# Fitting a minibinder to a mycobacterial HIT domain protein

The site on this HIT domain-containing protein from Mycobacteriaceae posed a problem of mixed chemistry. Hydrophobic side chains lay among charged groups and exposed loop backbone, so a binder had to cover nonpolar surface without stranding polar atoms. All structures and binding effects described here were computed, not measured.

Target sequence: MTHVWGQAGENVGGGLIRTEQRLTGCSTCGFTLWTPVAALSVSQAGLYDDARFPGRLIVSLNEHVEHFDQADPHLLASFMSDLQEASLVLRKMANVERVNIAMLGNKEPHLHAHVIPRRVEDDNYGLSPWENAAPHSRLTSADQTIFVDLLKHGFAEVGRSTQAITS

Starting minibinder, 80 residues: NIDDMTYDELLKKADKILKKFRGKKGYWLKIARIQYSFKSQSKDSSDEDKLAAAKEVLKELEELLEELEEEEEEEEEEKQ

Modelled complex:
């Protein structure tokens, strides 16, 4: 059973953060996000629970596309714009120096990207996220809550700026 | 004095303090909690509420900076 937060930001007083939950996995392969934080134009973003890189995201295409080279070019352009938005959200977090983006898919054949915040104090900062990395570990429940809320707020904030420009 | 600073002055000083934590292990979560507290406030808040929030951020960051400076002083003493 999978719970996925749906589209729209969450309303928080004068900040329009709107949380809608959609319980949908990919109808073709079952891929779904465990901890959704935002619905984007053609994708969904979720927290990937990795204490090595707190705030690490998965951005998953809504449509089932297995290989990057099979994506419609216009769909792919929208997906890249979604990744740009996710990168900006992480860059606005305190102490985030770089954002790394990777598309793998060896284990889950549904187009998605890892969006990984990099901090100077990371043990492997000068290397890729996977070189000399500490063993994977999870955030505490309290820390996960903080990062989920920060991410939801960040996507709502960036979405308001984007909407103001198009208005 | 914090009570005499403008909103912009408060946030600029907060940004300067944040830079002192660059590369300092053990502080990024505490900073994330301060950032979360500030960002949770409504964008429709009054100017007074926004000013008060900025003062609280700066106060919390200054307290955290004192903690960092104490740790660094203790580490320097232990290495001598």
């Amino acid at each position: 059973m999978t719970h996925v937060w749906g589209q729209a930001g969450e309303n928080v007083g004068g900040g329009l953060i709107r949380t809608e939950q959609r319980l949908t996995g990919c109808s073709t392969c079952g891929f779904t996000l465990w901890t959704p934080v935002a619905a984007l134009s053609v994708s969904q973003a979720g927290l990937y629970d990795d204490a090595r890189f707190p705030g690490r995201l998965i951005v998953s295409l809504n449509e089932h596309v297995e290989h990057f080279d099979q994506a419609d070019p216009h769909l792919l352009a929208s997906f890249m714009s979604d990744l740009q938005e996710a990168s900006l959200v992480l860059r606005k977090m305190a102490n985030v120096e770089r954002v790394n983006i990777a598309m793998l898919g060896n284990k889950e054949p549904h187009l998605h990207a890892h969006v990984i915040p990099r901090r100077v104090e990371d043990d492997n900062y000068g290397l890729s996220p996977w070189e000399n990395a500490a063993p994977h570990s999870r955030l505490t429940s309290a820390d996960q809550t903080i990062f989920v809320d920060l991410l939801k707020h960040g996507f709502a904030e960036v979405g308001r700026s984007t909407q103001a420009i198009t208005s | 004095n914090i009570d005499d600073m403008t909103y912009d002055e408060l946030l600029k000083k907060a940004d300067k303090i944040l830079k002192k934590f660059r590369g300092k292990k053990g502080y990024w979560l505490k900073i994330a909690r301060i950032q979360y507290s500030f960002k949770s406030q409504s964008k429709d808040s009054s100017d007074e509420d926004k000013l008060a929030a900025a003062k609280e951020v700066l106060k919390e960051l200054e307290e955290l900076l004192e903690e960092l400076e104490e740790e660094e002083e203790e580490e320097e003493e232990e290495k001598q």

The starting design made contact mainly through helix 2 and the loop before it. Each candidate introduced mutations into the best design so far and was compared with that design.

## 1. S42Q

S42, in binder helix 2, had no lasting contact with the target. With S42Q, the modelled interaction was essentially unchanged. The glutamine only grazed target N11, probably too lightly to matter, and the starting design was retained.

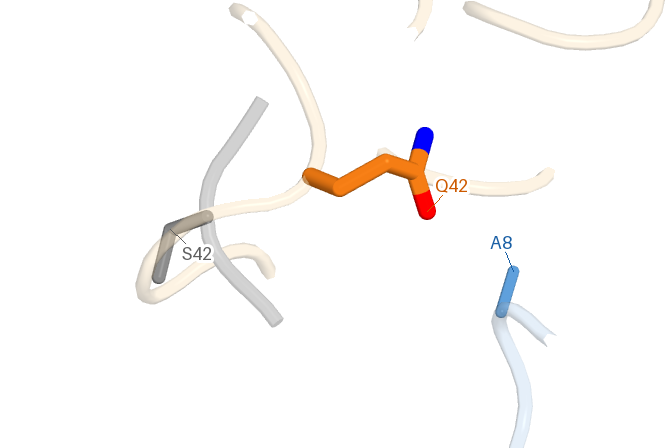
S42Q near target A8, with the old binder laid onto the new pose, the old side chain gray, the new one orange and target residues blue. Only one of the repeated predictions is pictured each time, with dashes for its possible hydrogen bonds; the description keeps to bonds found in a majority of the models.

## 2. Y36H and D49E

Y36H replaced a helix 2 tyrosine lying against target D149 and L150, while D49E changed a helix 3 residue with no stable contact. The modelled interface improved, and both mutations were kept.

H36 retained the tyrosine's partners, reached target I146 and hydrogen-bonded to D149. Binder A32 also met target F147. A compact polar ring may suit this partly acidic surface, although neither mutation was tested alone.

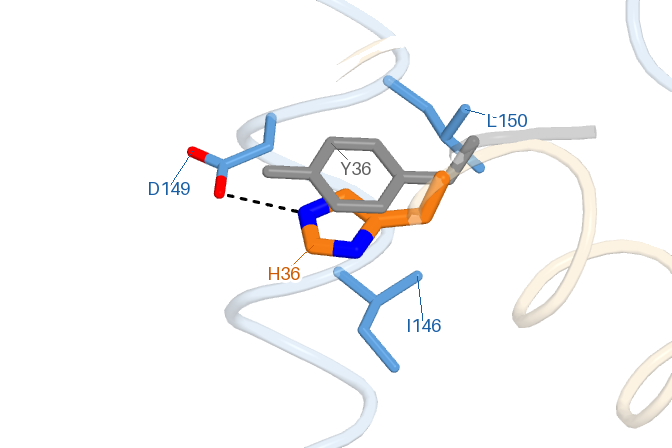
Y36H with target I146, D149 and L150.

## 3. F21L and I34E

This candidate combined F21L in helix 1 with I34E in helix 2. F21 had brushed target N95, and I34 had rested on target W5. A large predicted loss followed, and the pair was discarded.

The binder could not be placed reliably, leaving its new contacts unknown. A carboxylate beside tryptophan may have been costly, or either mutation may have disturbed the binder's own packing.

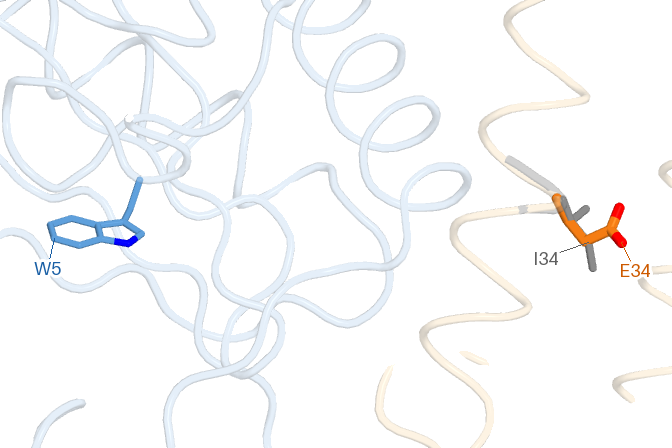
I34E with target W5.

## 4. A32Y

A32Y enlarged a helix 2 alanine that touched target F147. The modelled interaction got stronger, making this the best design so far.

Y32 lay against target M93, R119, F147 and L150, with hydrogen bonds to R119 and the A94 backbone. Tyrosine probably filled space that alanine had left empty while satisfying polar groups nearby. Binder W28 also moved from target P54 and R119 to A94, and binder L18 traded target A94 for W5.

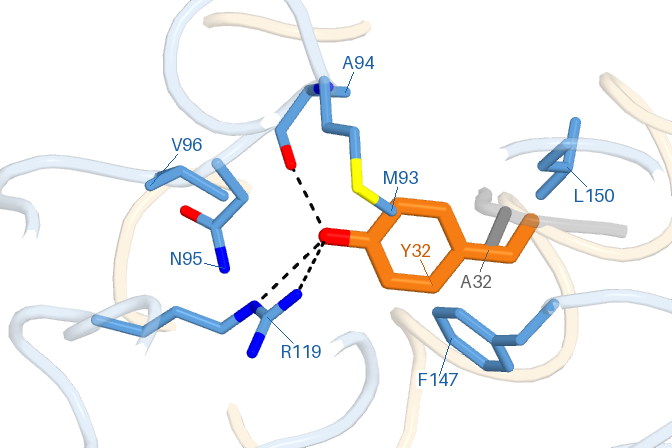
A32Y among target M93, A94, R119, F147 and L150.

## 5. W28R

W28, in helix 2, rested against target loop residues A94 and N95. W28R weakened the modelled interaction, so tryptophan stayed.

The arginine lay along target P54 and R119 and formed a salt bridge with target D122, but brought its positive charge close to that of R119. Repulsion and the loss of aromatic packing may have outweighed both this bridge and another gained between binder K39 and target E157.

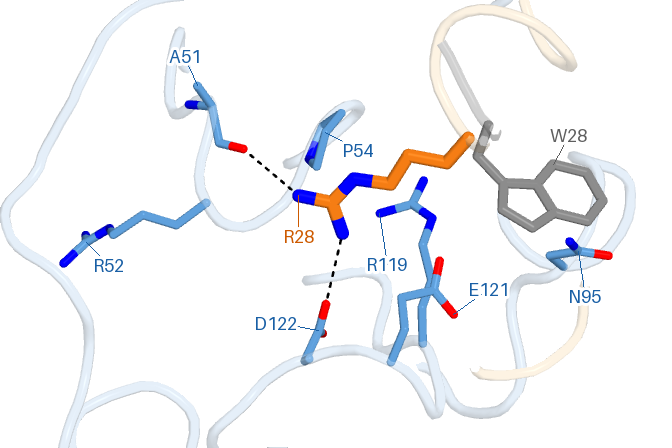
W28R with target P54, N95, R119 and D122.

## 6. L18I

L18I moved the branch point of a helix 1 side chain touching target V4 and W5. There was no clear predicted gain or loss, and leucine remained.

I18 kept only the W5 contact, while binder Y7 hydrogen-bonded to the backbone of target A8 and binder F38 met target Q7. These changes may have offset one another.

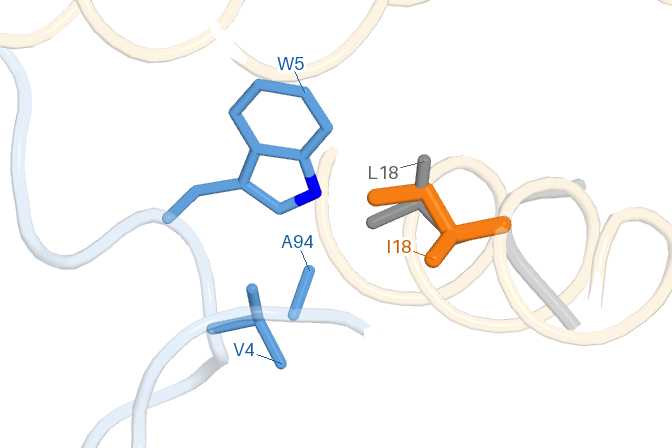
L18I with target V4, W5 and A94.

## 7. K39M and D44G

K39M in helix 2 was paired with D44G in the following loop. K39 had touched target W5, L150 and H153 and hydrogen-bonded to the V4 backbone; D44 had no regular partner. The result was a predicted gain, and both mutations were carried forward.

M39 settled against target D149, L150 and H153, while G44 just reached target G9. A flexible, uncharged chain plausibly suited that helical surface, but glycine could also have helped by relaxing the loop.

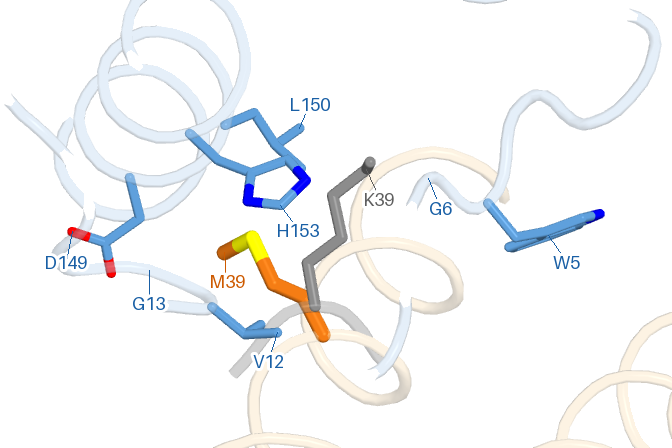
K39M with target W5, D149, L150 and H153.

## 8. Y32E and M39F

Y32E and M39F both altered helix 2. Y32 had contacted target M93, A94, R119, F147 and L150, and M39 had covered target D149, L150 and H153. The modelled interface deteriorated sharply, and neither mutation was kept.

E32 preserved the hydrogen bond to the A94 backbone and formed a salt bridge with R119, but lost F147 and L150. F39 touched target W5, L150 and H153. Charge pairing may have been a poor substitute for the tyrosine ring, though phenylalanine could have shared the blame.

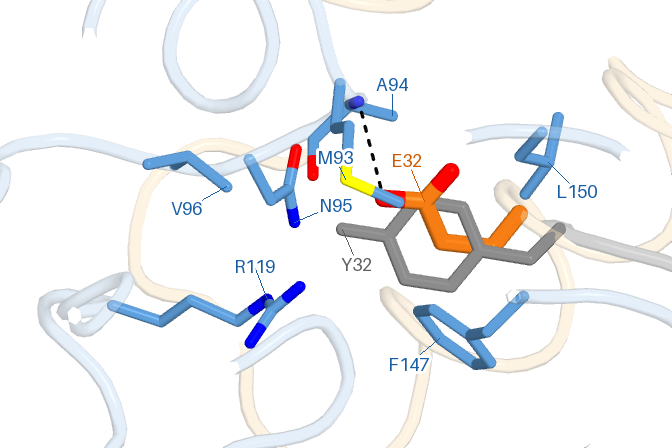
Y32E among target M93, A94, R119, F147 and L150.

## 9. K25Y

K25, in the loop before helix 2, formed a salt bridge with target D123. K25Y made the modelled interaction much weaker and was dropped.

The tyrosine found no stable partner, and binder M39 lost contact with target L150. This suggested that the charge pair helped seat the binder, with effects beyond its own loop.

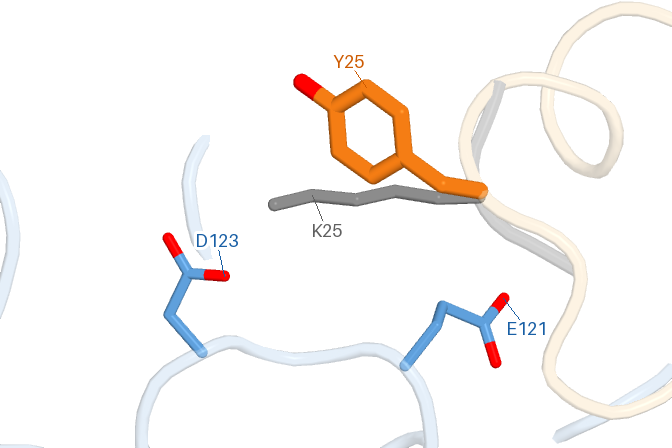
K25Y with target E121 and D123.

## 10. A14S

A14S added a hydroxyl to a helix 1 residue resting on target W5. The modelled interface held about level, so alanine stayed. Serine touched the same tryptophan, apparently small enough to fit but with no evident benefit from its polarity.

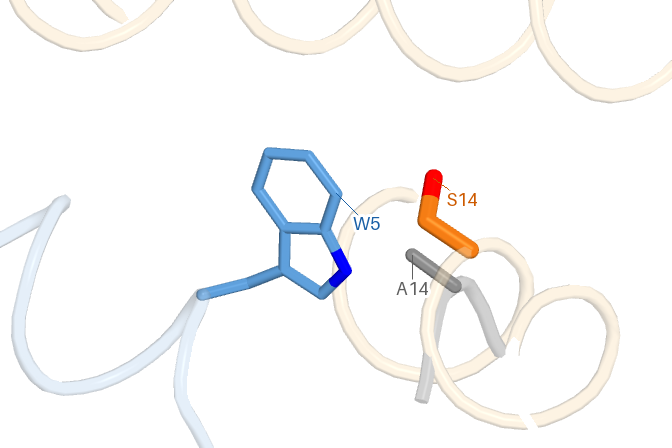
A14S with target W5.

## 11. D15I

In helix 1, D15I replaced an aspartate that hydrogen-bonded to target W5. This brought a predicted loss and was not adopted.

Isoleucine made no persistent contact, and the binder shifted. Binder L11 and A14 came away from W5, and binder L18 from target V4. The hydrogen bond, which an isoleucine side chain cannot supply, probably helped align the surrounding nonpolar contacts.

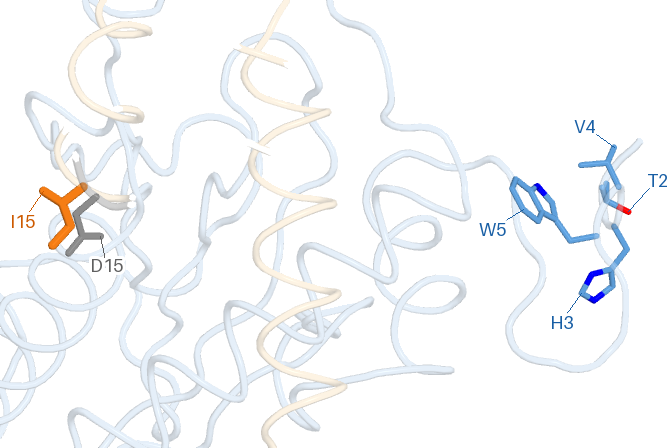
D15I with target T2, H3, V4 and W5.

## 12. M39R

M39R put a positive charge where helix 2 met target D149, L150 and H153. The modelled interaction got weaker, and methionine was retained.

Arginine held only H153 and formed no salt bridge with D149. Elsewhere, binder G23 and L29 gained contacts, while binder Y32 lost its packing against target A94. The charged group seemed less suited than methionine to covering L150.

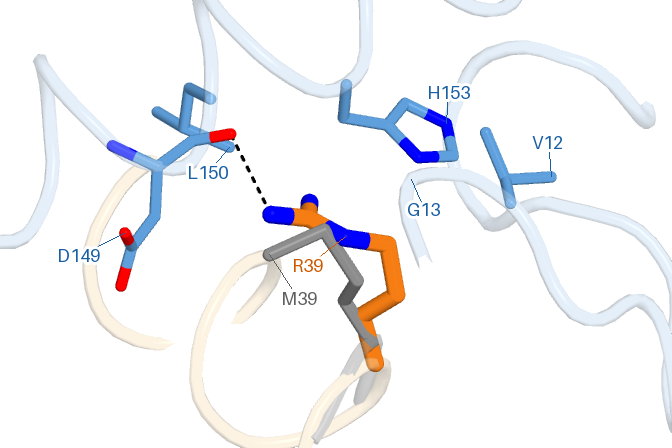
M39R with target D149, L150 and H153.

## 13. Q35L

Q35, in helix 2, touched target W5 and L150 and hydrogen-bonded to the backbone of target V4. With Q35L the modelled interface improved, and this became the best design so far.

Leucine lay against V4 and W5. Binder D15 gained target M1, and binder K50 formed a hydrogen bond with target Q7 and a salt bridge with target E10, although binder L18 and Y32 lost some packing. A nonpolar fit against the target's N-terminal segment, together with these new contacts, apparently outweighed the lost hydrogen bond.

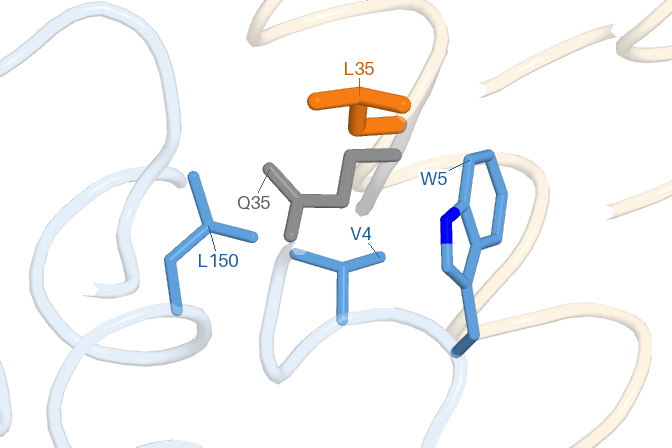
Q35L with target V4, W5 and L150.

## 14. S45V

S45V changed a serine in the loop between helices 2 and 3 that had no consistent target contact. The modelled interaction stayed much the same, and the mutation was left out. Valine merely skimmed target E10, presumably burying too little surface to count.

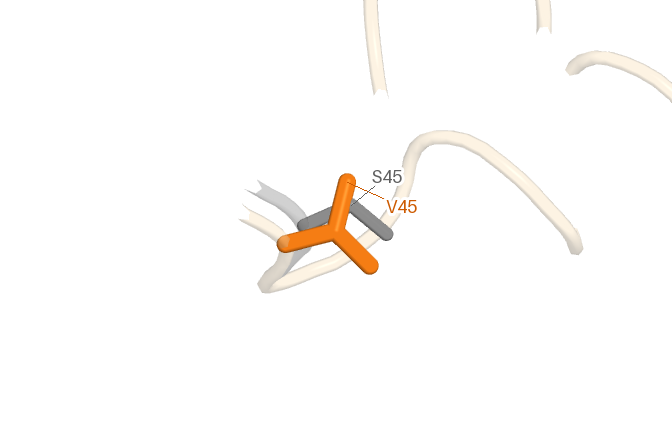
S45V, with no target residue close enough to be drawn.

## 15. R33H and F38E

R33H and F38E were made together in helix 2. R33 had formed a salt bridge with target D143 and leaned on target I146, while F38 had covered target W5. The predicted loss was large, and both were rejected.

H33 hydrogen-bonded to D143 and touched target A142 and I146, but E38 had no lasting partner. Binder A14 and D15 also lost their hold on W5. Giving up the charge pair, disturbing the tryptophan's surroundings, or both could explain the result.

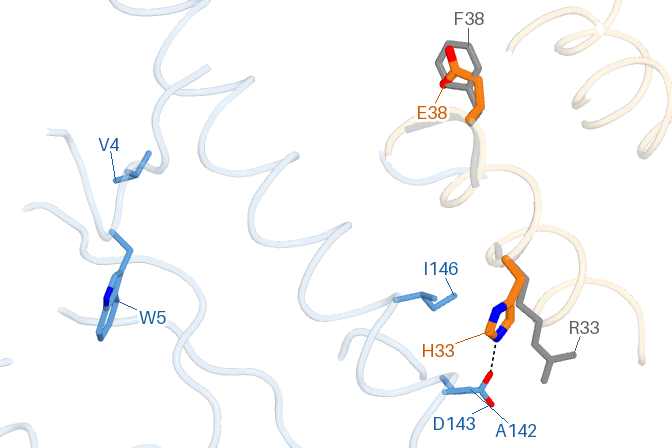
R33H and F38E with target V4, W5, A142, D143 and I146.

## 16. L18M and L35V

L18M altered a helix 1 leucine that by now only grazed target T2 and W5, and L35V shortened the helix 2 leucine against target V4 and W5. The modelled interface deteriorated, so both leucines stayed.

M18 lay against W5 and V35 kept both partners, but binder K50 lost its bonds to target Q7 and E10. The local contacts did not explain the loss; a subtle change in seating from either mutation might have.

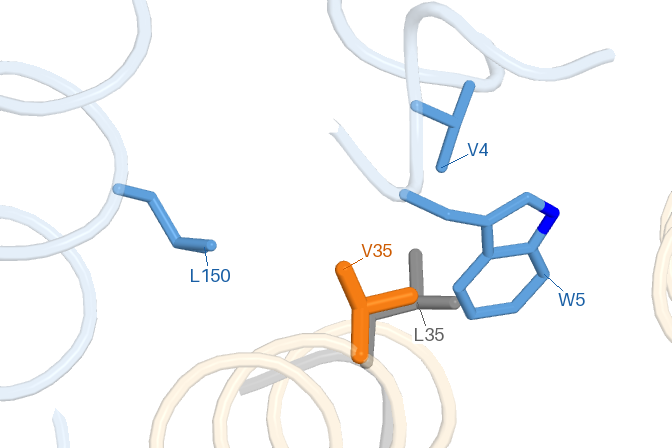
L35V with target V4, W5 and L150.

## 17. W28Y

W28Y placed a smaller aromatic residue where helix 2 met target A94 and N95. A weaker modelled interaction resulted, and tryptophan was kept.

Tyrosine touched target P54, N95, R119 and E121, and other binder residues gained contacts too. Like arginine earlier, however, it left A94 for P54 and R119, suggesting that the broad indole's fit mattered more than additional neighbours.

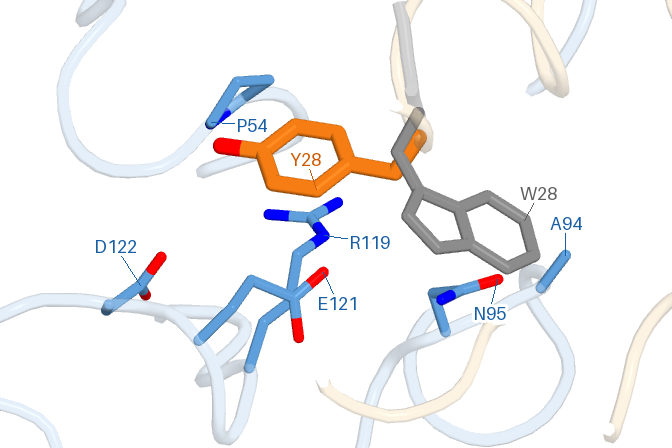
W28Y with target P54, A94, N95, R119 and E121.

## 18. M39Q

M39Q substituted a polar chain of similar length for the helix 2 methionine on target D149, L150 and H153. The candidate showed a predicted loss and was set aside.

Glutamine hydrogen-bonded to H153 but left the other two partners. Binder D15 lost target M1 and W5, and binder L35 lost target V4. As with arginine, a polar tip seemed a poor exchange for methionine's packing.

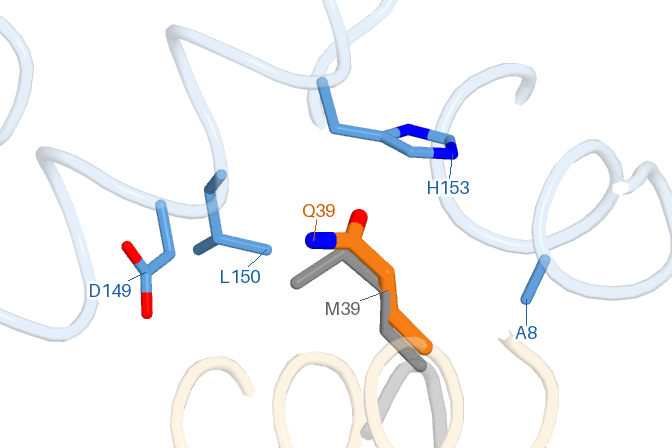
M39Q with target A8, D149, L150 and H153.

## The final design

Candidate 13 was the best overall, carrying A32Y, Q35L, Y36H, K39M, D44G and D49E. It represented a large predicted gain over the start, and its interface was modelled with confidence.

Final sequence: NIDDMTYDELLKKADKILKKFRGKKGYWLKIYRILHSFMSQSKGSSDEEKLAAAKEVLKELEELLEELEEEEEEEEEEKQ

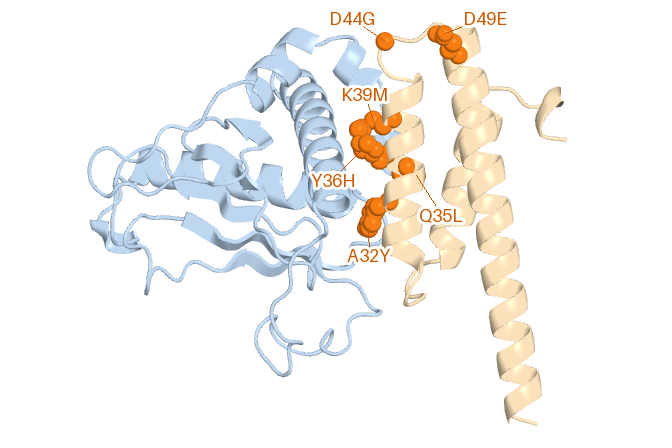
The final complex, with the target pale blue, the binder pale orange and side chains that differ from the start as orange spheres.

## What this target wants from a binder

The predictions favored an interface centred on binder helix 2. Tyrosine at 32 joined packing against target M93, F147 and L150 with hydrogen bonds to target R119 and the A94 backbone. Tryptophan at 28 covered target A94 and N95, and leucine at 35 met target V4 and W5. Methionine at 39 suited target L150 and H153 better than arginine or glutamine. Histidine at 36 bonded to target D149, though its contribution was never isolated.

Target W5 was best surrounded by nonpolar binder residues (L11, A14, L35, F38 and V57), with a hydrogen-bond acceptor at 15. Around these patches, the favored design placed positive binder side chains against target acids: R22 with E97, K25 with D123, R33 with D143 and K50 with E10. Only K25 was probed alone, and its replacement caused a large predicted loss.

The conservative changes A14S and L18I, and the peripheral ones at 42 and 45, made little predicted difference. Glutamate at 32, 34 or 38 accompanied large predicted losses, always alongside a second mutation. Overall, the predictions argued against removing the polar anchors at 15 and 25, or trading well-fitted packing at 28 and 39 for a new salt bridge or hydrogen bond.